Designing a minibinder for a hemerythrin domain-containing protein

The target was a hemerythrin domain-containing protein from Gammaproteobacteria.

Target sequence: MSETLYDALRESHEIQRSLFRKLLRTQPGTRARLDLFTQTRHEMAAHEAAEERFLYVPMLMDDMGLWSSRHALHEHHQIDELVEDLQSIDGHDEAWIETARQLSHKVHHHLREEEKKFFQVSGKILSDAQKVSLAAQYRKDYARMHRSFAAS

Starting binder sequence: MKPIDERFEEEFEKLIEKHKSGDVDAGEAVEEFIAMYLKLKKRMKKSEKKRLRKAFFEAFIALVDFLAEKAGEDKDELGSSLLRKLIKRMEKEQ

This is the structural model for those sequences.
Amino acid sequence: MSETLYDALRESHEIQRSLFRKLLRTQPGTRARLDLFTQTRHEMAAHEAAEERFLYVPMLMDDMGLWSSRHALHEHHQIDELVEDLQSIDGHDEAWIETARQLSHKVHHHLREEEKKFFQVSGKILSDAQKVSLAAQYRKDYARMHRSFAAS
Amino acid sequence: MKPIDERFEEEFEKLIEKHKSGDVDAGEAVEEFIAMYLKLKKRMKKSEKKRLRKAFFEAFIALVDFLAEKAGEDKDELGSSLLRKLIKRMEKEQ
């Protein structure tokens, strides 16, 4: 059986959940906090960009998917703003962990909405063949983003 | 009688060719692309829906790749911006 888009997306969702669990356990000013936040940012960026392109663009082509696509992109923007806020805070600062908790909460809410609501809406829109072909395209773009981060 | 997807693809090829010469910027190309799609979407028959959507998706990906390379812009930022503009325009047309 071929991998579906949802299999590939859920894999990243589990990676993100794991990264946030580890990130929130880090001590102020440690290298672990810096490294885990970098890994988390890279994972979210690679996932988000490929997801918008290969889930939400095709999903948007049906009027039934418009609300879900708009909502998801709004949440992506809110998450991006929280990431920027967290990047601007020194890892020694007590405010860092508070912002990191806000980011984690927002991301967990967003991932849950996607898994429980938006994937179901897309399942009514996308054909079985599209779910497989979009998975391959998502993985190619996701991998490109991670290679780009590694080369920086 | 040309199918809707072929008509869209021909217009898309013209749009790409226009911007190869450097006559317009990325923002203008995006607005032209969205307008081109919405014009056909408004008039399409239900039987044409799937063909137009497939052509549009392929063109969306190709346009983002083209503009990122041509204009030296971030591919992922362009893709997100185009998608947000399309959503906004689709909401106005409802």

All structures and binding outcomes here were computed, and none was measured.

The first design put Arg84Asn + Leu86Tyr into the starting binder, and it was predicted to bind far worse. Arg84 had formed a salt bridge with the target's Glu52 and a hydrogen bond to its Leu73 backbone, whereas the shorter, neutral asparagine only grazed Leu73. Tyr86 kept the leucine's contact with target Leu60 and added Met61. Either the lost charge pair or the bulkier, more polar tyrosine could have been responsible. The starting sequence remained the baseline.

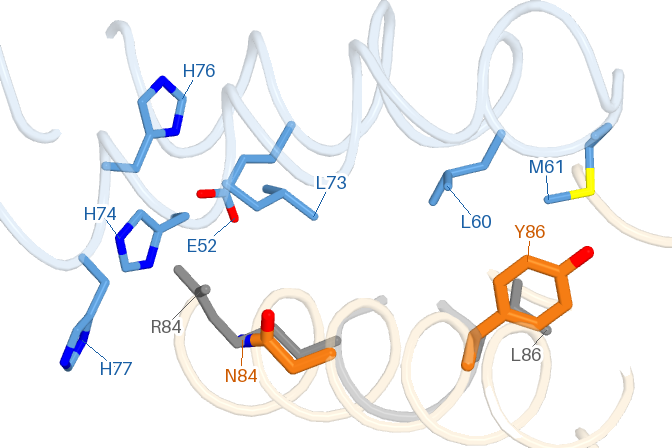
Arg84Asn + Leu86Tyr near target Glu52, Leu60, Met61 and Leu73, with old side chains in gray, new ones in orange and target residues in blue. In every panel, a dashed line is a polar contact in that particular model; the text follows the consensus of the predictions, so the two can differ.

Lys41Arg + Phe56Leu probably left the binder holding the target about as tightly as before. Arginine preserved the positive charge and the salt bridge to the target's Asp63, and leucine lay against its Met61 as phenylalanine had. Both substitutions conserved the local chemistry, and neither was kept.

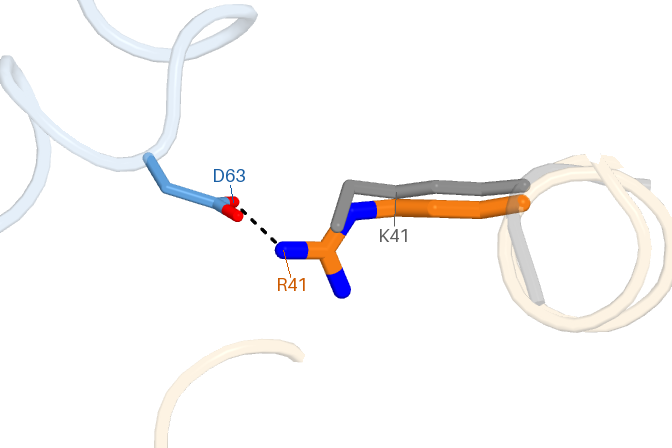
Lys41Arg beside the target's Asp63.

The next design modeled Lys50Glu, which appeared to enhance binding. Neither residue made a lasting contact with the target, although the binder's neighboring Lys49 gained a salt bridge to target Asp62. Reversing the charge may have helped indirectly, by easing repulsion in a lysine-rich stretch of the binder. This became the baseline.

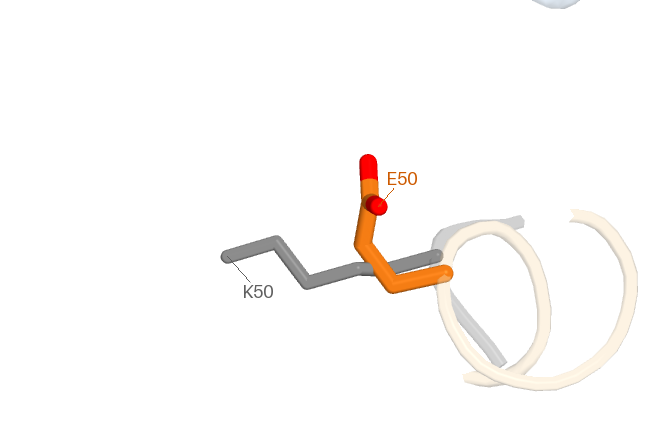
Lys50Glu, with no target residue near enough to be drawn.

With Phe57Val + Ile61Thr added, predicted affinity rose. The binder's Phe57 had spread across target Phe54, Val57, Pro58 and Leu134, while valine touched only Phe54 and Pro58. Thr61 just brushed the target's Arg53, where isoleucine had rested. Meanwhile, the binder's Glu50 gained hydrogen bonds to target Ser127 and, through a backbone contact, Gln130. The smaller side chains may have let their helix settle differently, though their separate effects were unknown. Both were carried forward.

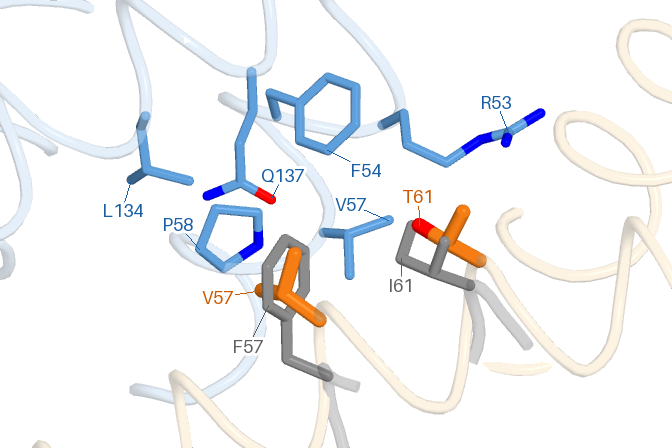
Phe57Val + Ile61Thr facing target Arg53, Phe54, Val57, Pro58 and Leu134.

Against that baseline, Asp65Met + Ser80Arg sharply lowered predicted affinity. Ser80 had hydrogen-bonded to target Glu52, and arginine formed salt bridges with the target's Glu48, Glu52 and Asp80, a seemingly good match. However, the binder's Arg84 lost hold of target Leu73, and Met65 found no stable partner where aspartate had lightly touched target Arg53. Removing a negative charge near that arginine may have been costly. The pair was dropped.

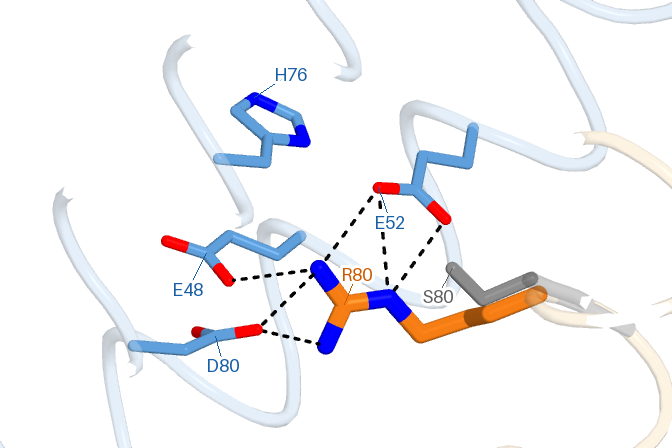
Ser80Arg among the target's Glu48, Glu52, His76 and Asp80.

Phe56Lys + Glu91Pro likely disfavored complex formation, and strongly. No reliable bound arrangement emerged, so only the old contacts offered clues. Phe56 had covered the target's hydrophobic Val57 and Met61, an awkward place for a charge. Glu91 had paired with target Arg70, which proline cannot do, and proline also disrupts helices. Either could have explained the result, and the baseline stood.

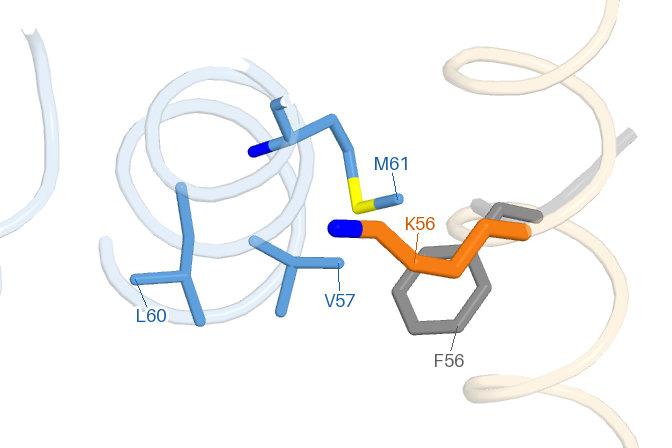
Phe56Lys laid onto the earlier design's pose, near target Val57, Leu60 and Met61.

As for Leu86Arg, it was predicted to bind much worse, and the model could not place it on the target with confidence. Leu86 had sat against the target's Leu60. Burying a charged group beside a leucine costs water contacts without supplying a partner, so this lone substitution suggested that the position needed a nonpolar side chain. It was discarded.

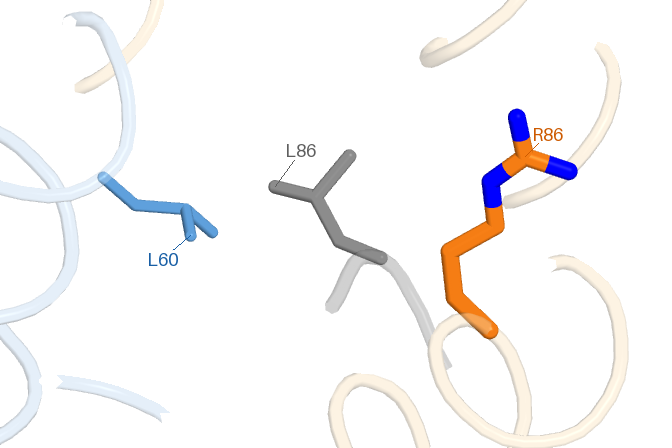
Leu86Arg laid onto the earlier design's pose, beside target Leu60.

Phe56Tyr + Met90Pro probably left the binder gripping far less tightly, again without a dependable model of the complex. Tyrosine added a hydroxyl to the ring that had faced target Val57 and Met61. Proline removed the methionine that had met target Leu60 and put a helix breaker into the binder's last helix. Both were plausible liabilities, and neither was retained.

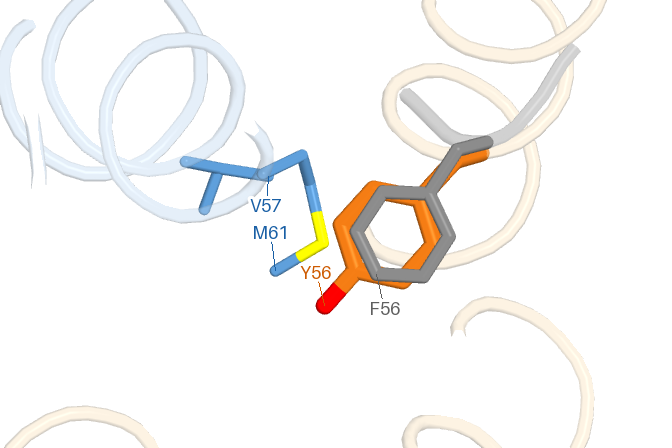
Phe56Tyr near the target's Val57 and Met61.

Modeling Phe56Trp + Phe60Leu suggested severely impaired binding. Tryptophan touched the target's Val57 and hydrogen-bonded to its backbone, but gave up Met61. The leucine at binder position 60 kept target Val57 and lost target Arg53, and the binder's Leu86 came away from target Leu60. The new hydrogen bond apparently could not make up for poorer packing, so the baseline was unchanged.

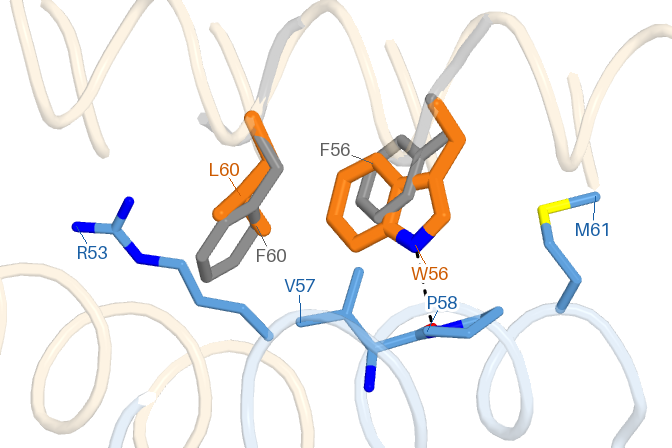
Phe56Trp + Phe60Leu against target Arg53, Val57, Pro58 and Met61.

When the binder was modified through Glu91Lys, its computed affinity fell. Glutamate had lain along the target's Leu66 and Arg70 and formed a salt bridge with the latter. Lysine lost Leu66 and brought a positive charge close to Arg70. Trading attraction for repulsion was a likely cause, and Glu91 stayed.

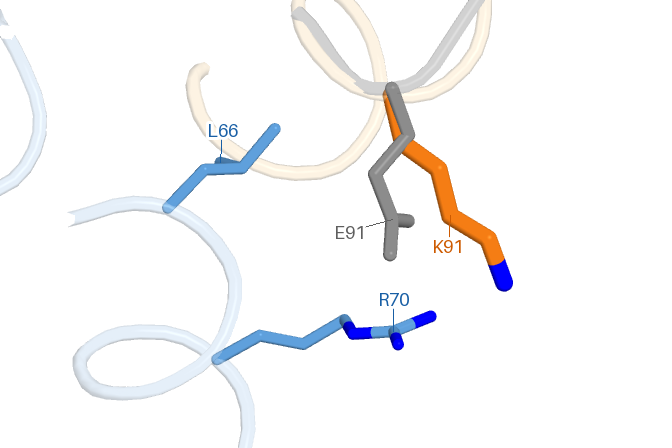
Glu91Lys beside the target's Leu66 and Arg70.

Relative to the baseline, Glu50Ala lowered predicted affinity. Alanine preserved the backbone hydrogen bond with target Gln130, but lost the packing against that residue and the hydrogen bond to Ser127. The glutamate had arrived without a target partner, yet by now its side chain appeared to contribute directly. It was left in place.

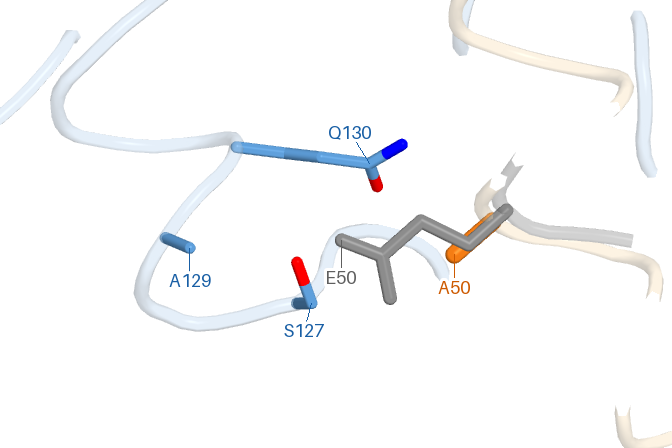
Glu50Ala near target Ser127, Ala129 and Gln130.

Phe56Tyr + Val57Met likely made complex formation much less favorable. Tyr56 held the target's Met61 but lost its Val57. Met57 kept target Pro58 and reached Leu134 while letting go of Phe54, and the binder's Glu50 lost its backbone hydrogen bond with target Gln130. Tyr56 had now featured in two large declines, which cast suspicion on its hydroxyl, although it was never tried alone. The design was set aside.

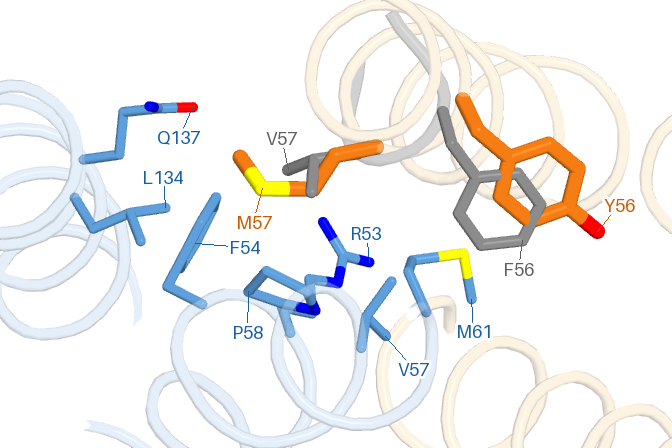
Phe56Tyr + Val57Met facing target Phe54, Val57, Pro58, Met61 and Leu134.

The Phe56Leu + Leu83Met variant was expected to bind about the same as the baseline. Leu56 retained the target's Val57 but not Met61. Met83 kept the leucine's contacts with target Glu52, Val57 and Leu73 and extended to Tyr56 and Leu60. Elsewhere, the binder's Lys41 lost its salt bridge to target Asp63, while binder Arg53 regained one to Asp62. These trades may have cancelled out, and neither substitution was adopted.

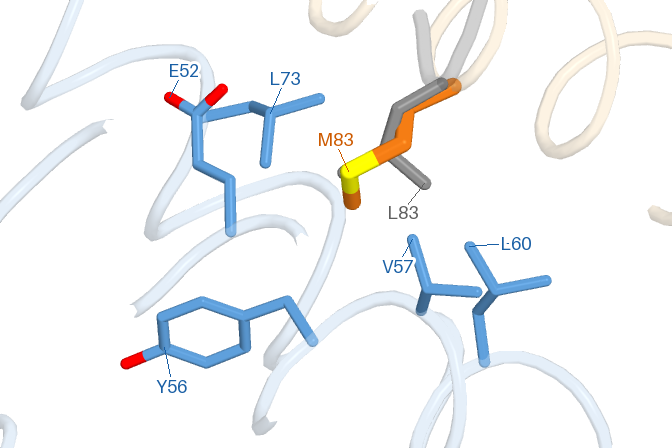
Leu83Met among target Glu52, Tyr56, Val57, Leu60 and Leu73.

Val57Leu + Gln94Arg probably left binding roughly as tight as it had been. The leucine kept target Phe54 and exchanged Pro58 for the target's Arg53 and Val57. Arg94, at the binder's tip, leaned on target Leu66 just as glutamine had and found no charged partner. Position 57 seemed to have room for a slightly larger branched side chain, but the baseline stayed.

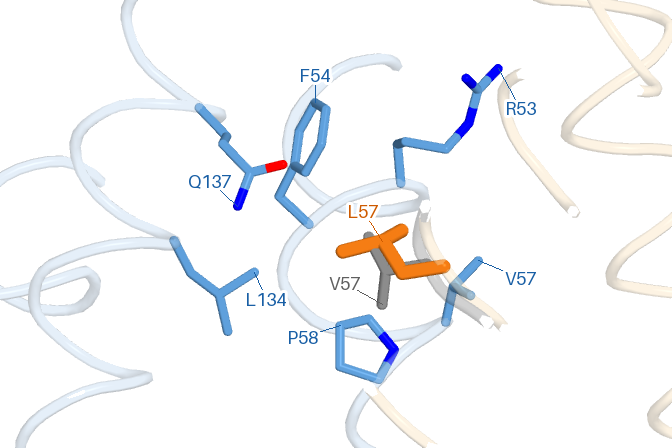
Val57Leu near target Arg53, Phe54, Val57 and Pro58.

Next came Leu86Phe + Glu91Trp, which appeared in the model to leave binding largely unaffected. Phe86 met the target's Leu60 as leucine had, consistent with a preference for nonpolar residues there. Trp91 gave up the salt bridge to target Arg70 but lay against Leu66, Trp67 and Arg70. Its broad ring may have made up for the lost charge pair. The pair was not carried forward.

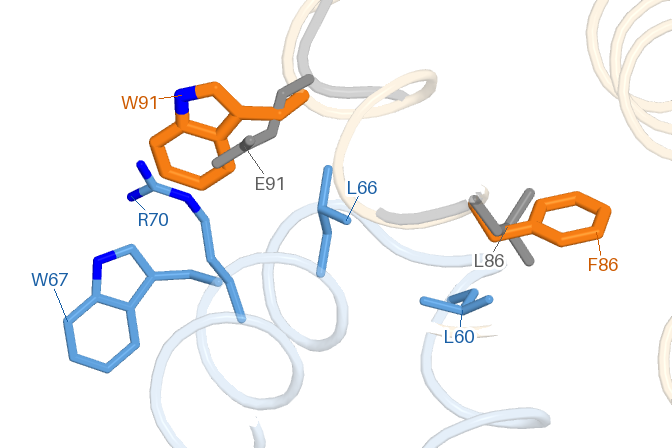
Leu86Phe + Glu91Trp against target Leu60, Leu66, Trp67 and Arg70.

With Glu91Asn, predicted affinity dropped. Asparagine still touched the target's Arg70 but neither formed a salt bridge nor reached Leu66. Since it was neutral, repulsion was evidently not needed for a decline at this position. Losing the charge pair and the Leu66 contact seemed to be enough, and glutamate was retained.

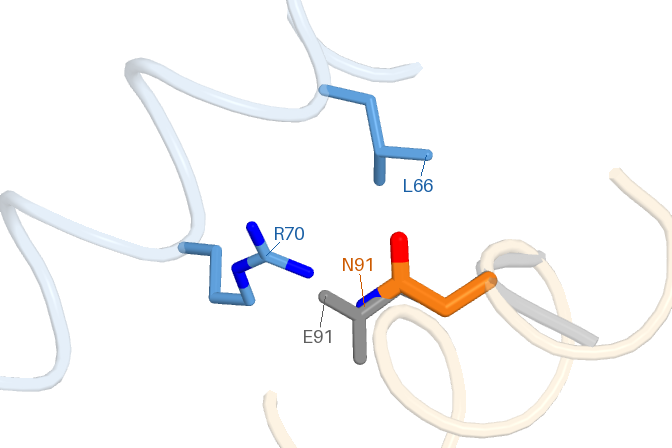
Glu91Asn beside the target's Leu66 and Arg70.

Compared with the baseline, Ser80Arg + Met90Leu raised predicted affinity. Arg80 again replaced serine's hydrogen bond with salt bridges to the target's Glu48, Glu52 and Asp80. Leu90 kept methionine's contact with target Leu60 and added Leu66. The binder's Arg84 lost target Leu73, as it had with Asp65Met + Ser80Arg, so that loss alone probably did not explain the earlier decline, and Asp65Met became the likelier cause. The gain here could have come from either substitution or both, and both were kept.

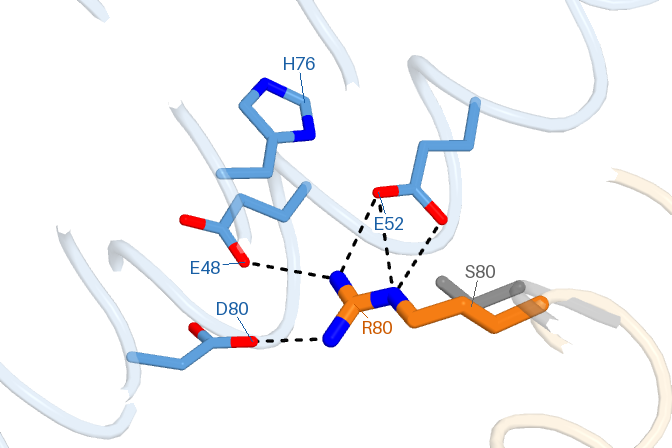
Ser80Arg facing target Glu48, Glu52, His76 and Asp80.

That design was the best overall. It carried Lys50Glu + Phe57Val + Ile61Thr + Ser80Arg + Met90Leu and was predicted to bind far better than the starting binder, with a confidently modeled interface.

Final binder sequence: MKPIDERFEEEFEKLIEKHKSGDVDAGEAVEEFIAMYLKLKKRMKKSEKERLRKAFVEAFTALVDFLAEKAGEDKDELGRSLLRKLIKRLEKEQ

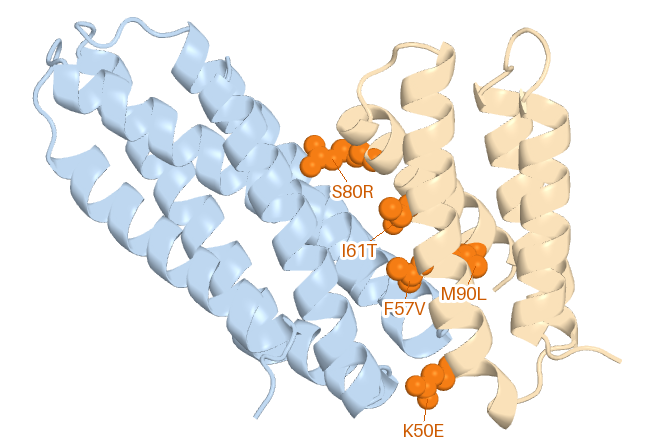
The final complex, with the target in pale blue, the binder in pale orange and side chains that differ from the start as orange spheres.

The predictions favored a nonpolar center on the binder, covering the target's Phe54, Val57, Pro58, Leu60, Met61, Leu66 and Leu73. Binder positions 56, 57, 60, 83, 86, 87 and 90 supplied most of it. Phenylalanine or leucine suited 56, valine or leucine suited 57, leucine or methionine suited 83, and leucine or phenylalanine suited 86, although these alternatives were only seen in paired substitutions. The best design also had Phe60, Ile87 and Leu90.

Around that center, the predictions favored complementary polar side chains. The binder's Glu50 met target Ser127 and Gln130, and its Glu91 paired with Arg70, where a broad tryptophan also seemed acceptable. Binder Asp65 paired with target Arg53, and Asp76 with target Arg53 and Arg144. The binder's Lys41, Lys49 and Arg80 answered the target's acidic Asp63, Asp62 and Glu48, Glu52 and Asp80 cluster, respectively.

The clearest things to avoid, by these predictions, were arginine at binder position 86, lysine or asparagine at 91, and alanine at 50. Paired substitutions also argued, less directly, against lysine, tyrosine or tryptophan at 56, removing Asp65, and proline in the last helix.